# Tuning a minibinder against a DUF4198 domain-containing protein

The target is a DUF4198 domain-containing protein from a candidate division KSB1 bacterium.

Target sequence: MKKSPLLFISLFLFFSFFSCKKGSGNNPTISYYFRGTVYLNNIPTPDITVKLGIRDSSKFIGGLDWDENRETKTDSDGKYEFKITETHAEPHGWTWKVRALNPGTGEWTDWIYGGTVTAGKNGAGTLDIYM

Starting binder sequence: QYYRNFNQQDLERYFEYYYEYLRNVARQYRRQGNREQRRQVLQNLRDERYWFRYRFQEYERAHEDEDEETRRRRRRRFRQILAFFEYLLALYAQ

Predicted starting complex, target first:
């Protein structure tokens, strides 16, 4: 069976593309997503304020200080999403936590911890919030 | 190499973080979120157990030259926190 030069070139270019990115001295840029649905009384609820806390999980203890400066609001389906884009020299991960502001009480829920999101898992974590 | 830069105080803070994480997860179970949230938390527990084990193992490898009593004491603490993980994993899997 004769192997197509075009297929071989395509595979080679794909591999070369990844190699060039790693070998260029420039660190890759990776997007991380933190998602979920907020339920108020078991109903997906729009316009709920959600706060994200993240911590650099590539460090043994250097990520002990939470970065908690990010907020968003749920969309018409009650869904929230945070996108973090970072450039790293090494494979990376983020430990994350979320909480929501209850519009009826004016109080934040407790933080719920979402674990670790890594680039190897398409950089996405999911955790629903129930109030 | 990277983990060689950390000392016993850093390790204590590392254990403290995971202990607080597990206490947070235990409180969530008592609130009785729905089945989907429990499934999400169960997956998060599995992922965090992996990272907890991995990073401790790297720290151990980078500090294998420390005295045996110090190493034995930190392994004892690691096992205690790991047992807490296993308890919650079993609880959430019910």

All structures and binding effects here are computed predictions, not measurements.

## Trial 1: R46E and E48Q

Both substitutions sit in the binder's second helix. Arg46 has no lasting target contact, while Glu48 lies against target Gly115 and hydrogen-bonds to Thr116. The pair seems to hurt predicted binding, so the starting design remains the reference, meaning the best design so far. The variant cannot be placed reliably on the target, and either substitution could be responsible.

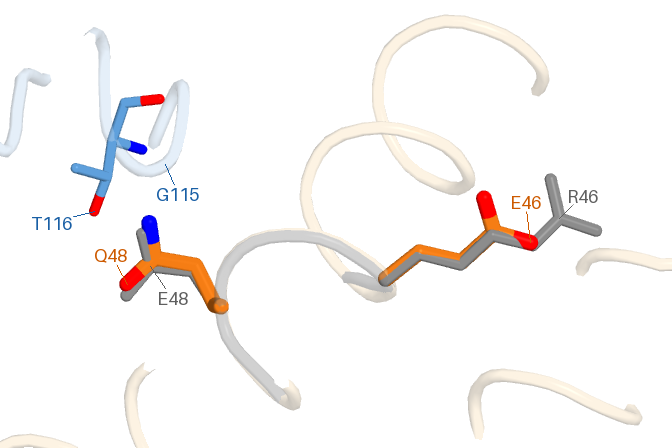
E48Q and R46E overlaid on the earlier pose near target Gly115 and Thr116, with old side chains gray, new ones orange and target residues blue. Only one of the repeated predictions is pictured each time, with dashes for its possible hydrogen bonds; the text goes by what most predictions agree on, which may be fewer bonds.

## Trial 2: E48Q

Alone, E48Q turns the acid beside target Thr116 into a similarly sized amide. The complex is likely looser than with the reference. Again no dependable pose emerges. Glutamine can still hydrogen-bond, so the missing negative charge is a plausible cause.

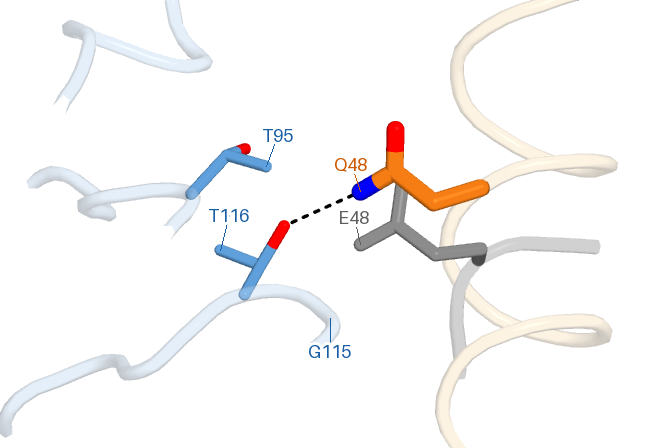
E48Q with target Thr95, Gly115 and Thr116.

## Trial 3: R46E and R55H

R46E returns alongside R55H. Binder Arg55, in the second helix, hydrogen-bonds to the backbone of target Ser57 and touches Phe60. Predicted binding is stronger, and this variant becomes the reference.

In a shifted pose, His55 hydrogen-bonds to the backbone of target Ser57 and Ser58 and nestles against Ser58, Lys59 and Phe60. Glu46 only grazes target Leu6, and binder Glu48 gains a salt bridge to target Arg55. The compact histidine may suit this loop, though neither substitution can claim the gain alone.

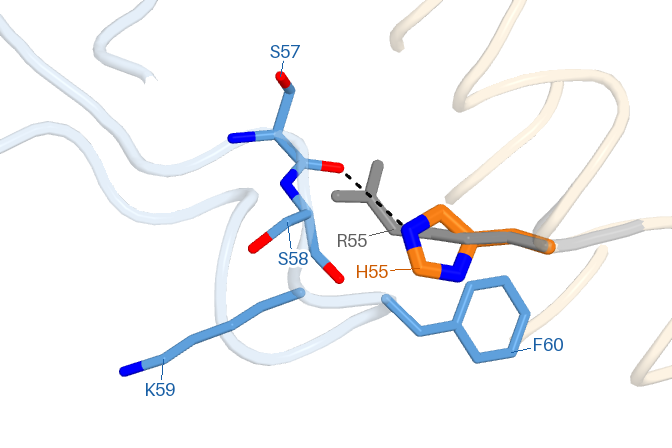
R55H with target Ser57 through Phe60, the old binder overlaid on the new pose.

## Trial 4: Y3R and L42I

Binder Tyr3, in the N-terminal loop, rests on target Phe60, while Leu42 in the second helix has no regular target partner. The change seems to hurt predicted binding and is dropped. Neither new residue holds a target contact. Losing the aromatic pairing may be the cost, although β-branched isoleucine could also strain the helix.

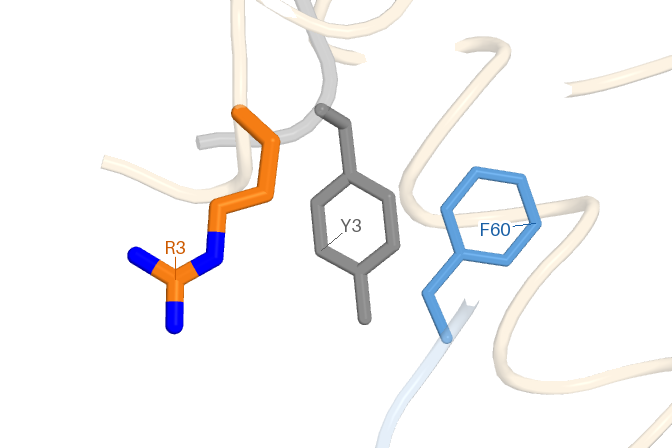
Y3R with target Phe60.

## Trial 5: E46A and E86L

Binder Glu46 just brushes target Leu6, and Glu86 in the third helix makes no persistent contact. The complex is likely about as tight as with the reference, which stays. Ala46 skims target Leu11 and Leu86 finds no partner, suggesting that neither acid is essential.

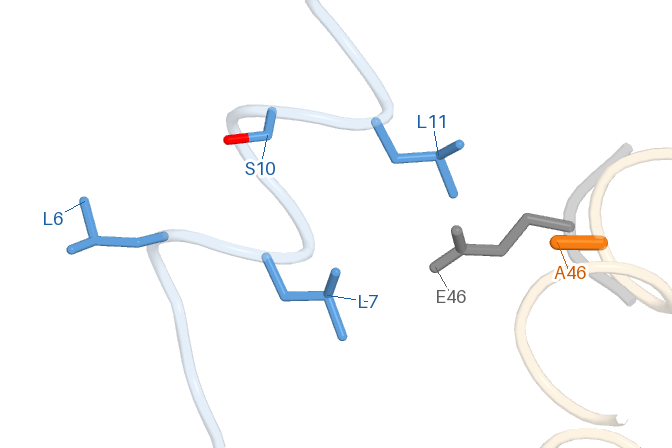
E46A with target Leu6, Leu7, Ser10 and Leu11.

## Trial 6: Y2D and D10P

Binder Tyr2 leans on target Phe60, and Asp10 in the first helix touches Ile61. Predicted binding is much weaker, and the pair is discarded. Asp2 loses contact, Pro10 meets target Phe60 and Gly62, and the shifted pose pulls binder Tyr3 and Phe6 off Phe60. Proline lacks a backbone NH and may distort the helix, while aspartate is a poor partner for a hydrophobic patch.

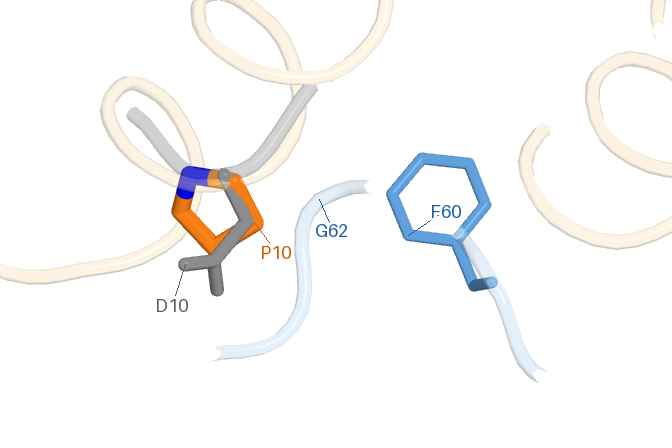
D10P with target Phe60 and Gly62, the old binder overlaid on the new pose.

## Trial 7: D47Y and E48R

In the binder's second helix, Asp47 touches target Thr116, and Glu48 forms the salt bridge with target Arg55. The change seems to hurt predicted binding badly and is not kept. No credible pose is found. Arg48 would bring positive charge near the target's arginine, and the bulky Tyr47 might add crowding.

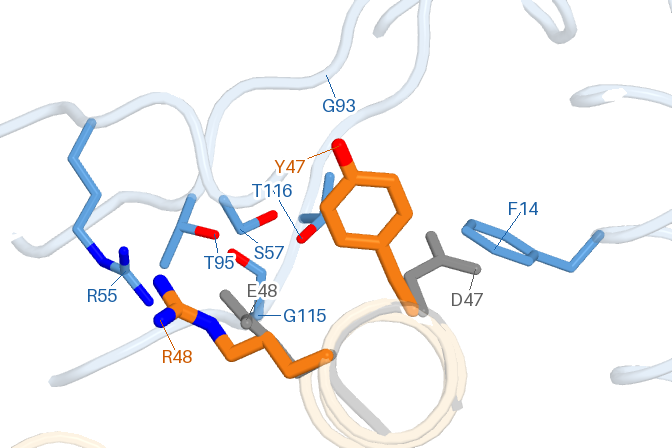
D47Y and E48R overlaid on the earlier pose, near target Arg55, Gly115 and Thr116.

## Trial 8: D10F and E48K

These substitutions replace binder Asp10, beside target Ile61, and Glu48, paired with target Arg55. The complex is likely far looser than with the reference, which stands. Its pose is again uncertain. Phe10 may contribute, but glutamine, arginine and lysine at position 48 have all accompanied losses, pointing to a preference for an acid.

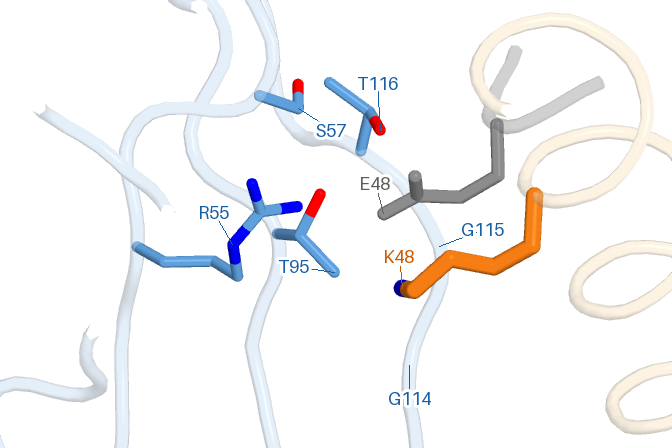
E48K with target Arg55, Gly115 and Thr116.

## Trial 9: Y54R

Tyr54, in the binder's second helix, has no sustained contact with the target. Predicted binding after Y54R is much stronger, making this the new reference. Arg54 has no stable partner either, but the pose shifts: binder Tyr21 gains contact with target Thr95, Gln28 with Tyr113, and Gln37 with Asp128. The benefit appears indirect, and the contacts do not explain why arginine brings it about.

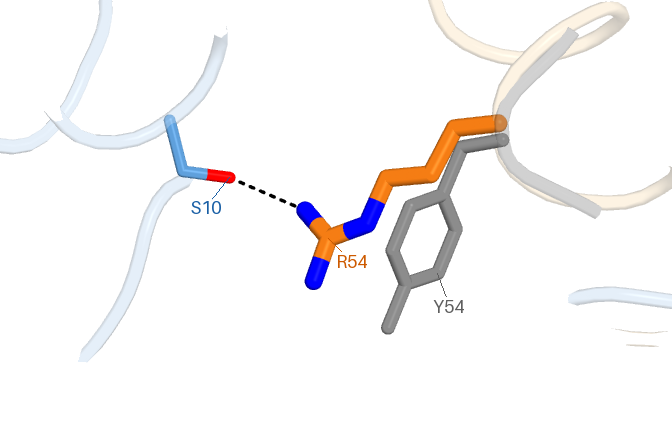
Y54R with target Ser10.

## Trial 10: L11M and E48D

Binder Leu11, in the first helix, lies against target Phe60, while Glu48 pairs with target Arg55 and touches Thr116. The change seems to help predicted binding, and both substitutions enter the reference.

Met11 keeps the Phe60 contact. Asp48 gives up the salt bridge but sits against target Gly115 and hydrogen-bonds to Thr116. That bridge is apparently dispensable, and a shorter acid may fit this strand well, though flexible methionine could equally supply the gain.

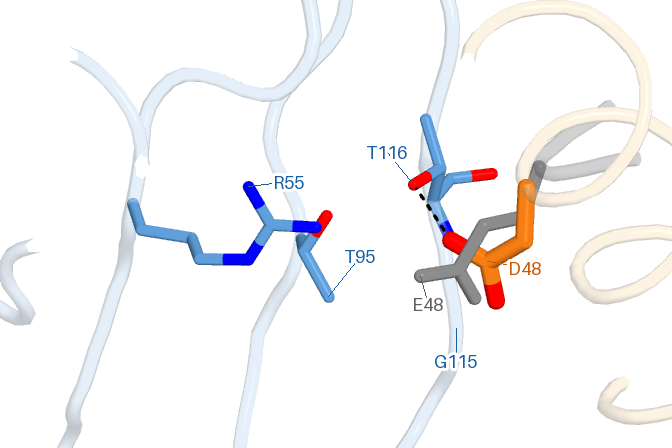
E48D with target Arg55, Thr95, Gly115 and Thr116.

## Trial 11: Q32W and W51S

Binder Gln32, in a loop, lightly brushes target Ile112 and Leu127. Trp51, in the second helix, covers target Ser57, Ser58, Pro91 and His92. The complex is likely far looser than with the reference, so neither substitution stays.

Trp32 settles against Ile112, but Ser51 scarcely reaches Ser57, and binder Tyr17 and Tyr18 lose hydrogen bonds to target Trp66 and Arg55, respectively. Removing the broad ring at 51 is the likelier cause, though it is not isolated.

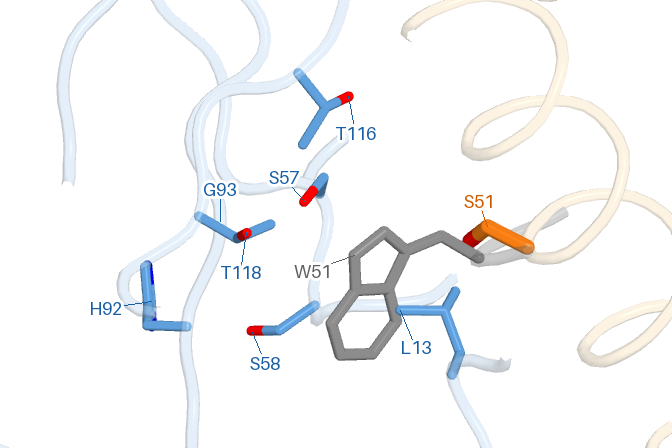
W51S with target Ser57, Ser58 and His92.

## Trial 12: D47N

Binder Asp47 touches target Thr116, hydrogen-bonds to Thr118 and forms a salt bridge with Lys121. Predicted binding after D47N is about the same, and the reference is unchanged. Asn47 trades those bonds for a hydrogen bond to the Thr116 backbone. Charge seems to matter less here than at neighboring position 48.

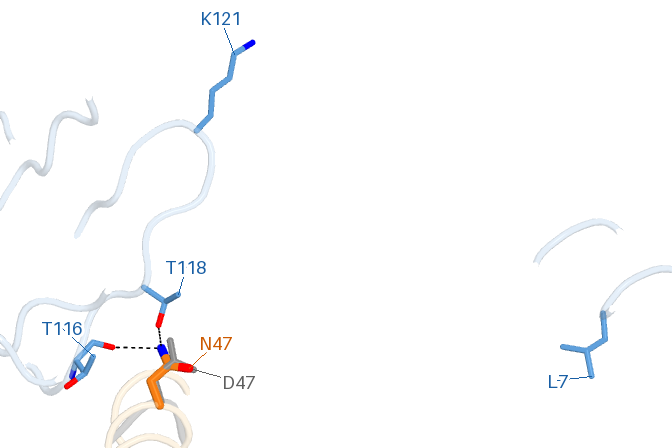
D47N with target Thr116, Thr118 and Lys121.

## Trial 13: Y2Q and Y59F

Binder Tyr2, near the N-terminus, and Tyr59, in the second helix, both touch target Phe60. The change seems to do little to predicted binding and is not adopted. Gln2 loses the contact, while Phe59 keeps it. The ring at 2 and the hydroxyl at 59 both look expendable, which casts more suspicion on proline in trial 6.

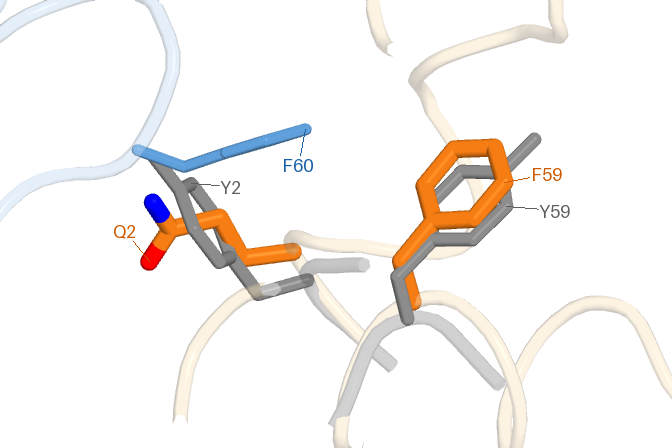
Y59F and Y2Q with target Phe60.

## Trial 14: F6S and W51F

Binder Phe6, in the N-terminal loop, touches target Phe60 and Ile61, and Trp51 spans Ser57, Ser58, Pro91 and His92. The complex is likely little different from the reference, which is retained. Ser6 touches only Phe60, while Phe51 keeps tryptophan's partners and adds target Gly93 and Thr116. Another aromatic appears to serve at 51, although opposing effects could be cancelling.

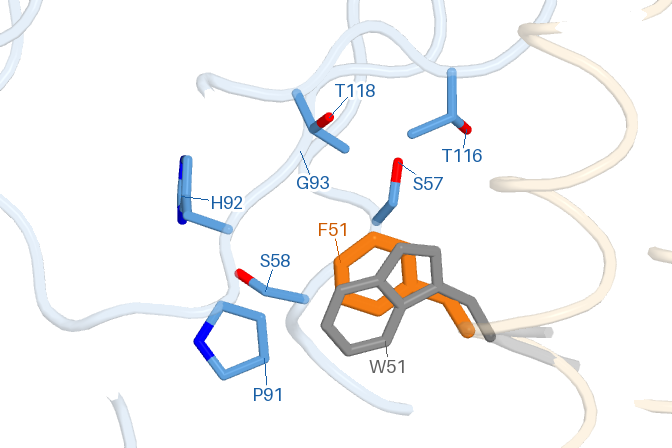
W51F with target Ser57, Ser58, Pro91, His92, Gly93 and Thr116.

## Trial 15: Q28M

Gln28, in the binder's first helix, lies against target Tyr113 and hydrogen-bonds to its backbone. Predicted binding after Q28M is much weaker, so glutamine stays. Met28 touches target Leu127 instead, and the pose shifts, separating binder Phe6 and Asp10 from target Ile61. Methionine cannot reproduce the amide's hydrogen bond, which probably helps position the helix.

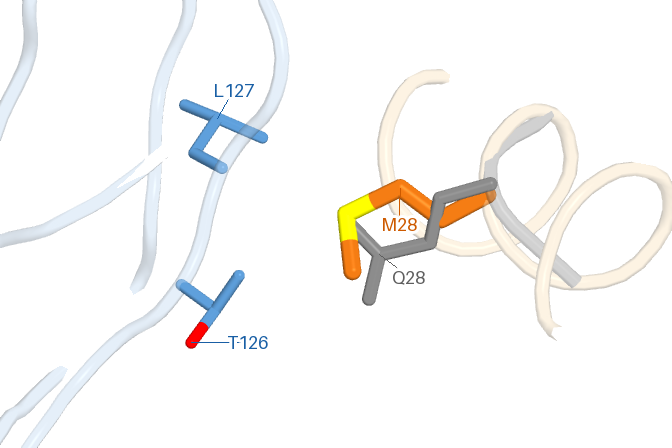
Q28M with target Thr126 and Leu127, the old binder overlaid on the new pose.

## Trial 16: L89I

Leu89, in the binder's third helix, has no enduring target contact. The L89I change seems to hurt predicted binding severely and is set aside. Ile89 makes no contact either, yet the pose shifts. Binder Tyr21 leaves target Thr95, Gln28 no longer lies against Tyr113, and Asn44 loses its backbone-to-backbone hydrogen bond with Thr116. The β-branch may disturb the binder's own packing, but the contacts cannot establish that.

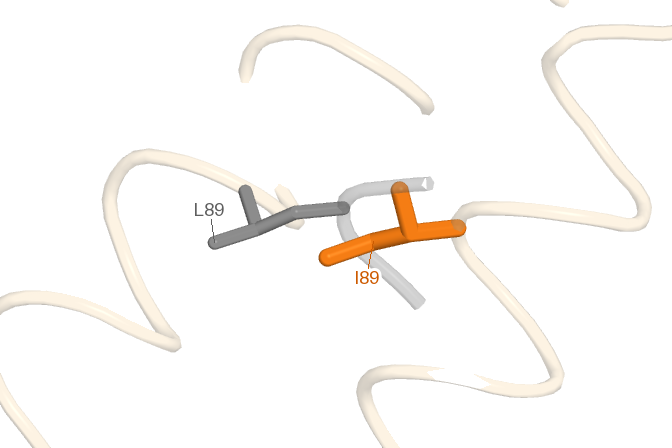
L89I, with no target residue close enough to be drawn.

## The final design and what this target wants

The best design is the reference from trial 10, carrying L11M, R46E, E48D, Y54R and R55H. Its modelled interface is confident, and its predicted binding is far stronger than the starting design's.

Final binder sequence: QYYRNFNQQDMERYFEYYYEYLRNVARQYRRQGNREQRRQVLQNLEDDRYWFRRHFQEYERAHEDEDEETRRRRRRRFRQILAFFEYLLALYAQ

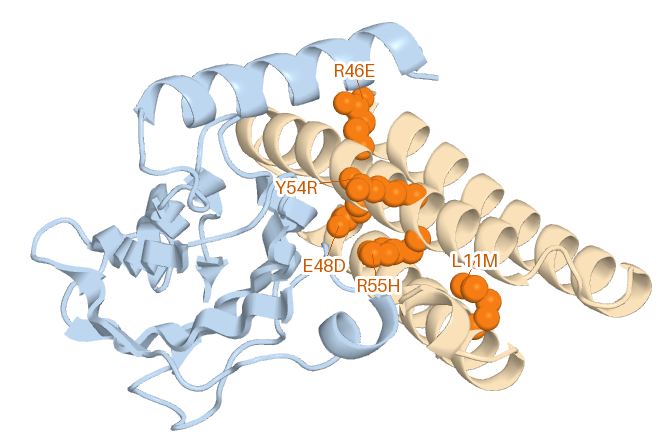
The final complex, with the target pale blue, the binder pale orange and side chains that differ from the start as orange spheres.

The predictions favor an acid at binder position 48, beside target Gly115 and Thr116, and a hydrogen-bonding glutamine at 28, against the Tyr113 backbone. They favor an aromatic at 51, over target Ser57, Ser58, Pro91 and His92, and a neighboring histidine at 55. Target Phe60 is surrounded by aromatic and hydrophobic binder residues, including Tyr3, Met11, Tyr14 and Tyr59, while positions 2, 6 and 47 appear more forgiving. Binder Tyr17, Tyr21 and Asn44 also line the modelled interface, though none is varied here.

The predictions argue against glutamine or a basic residue at 48 and methionine at 28, and less certainly against serine at 51, proline at 10 and arginine at 3. They also favor Arg54 and Leu89, which strongly affect predicted binding without any lasting contact with the target.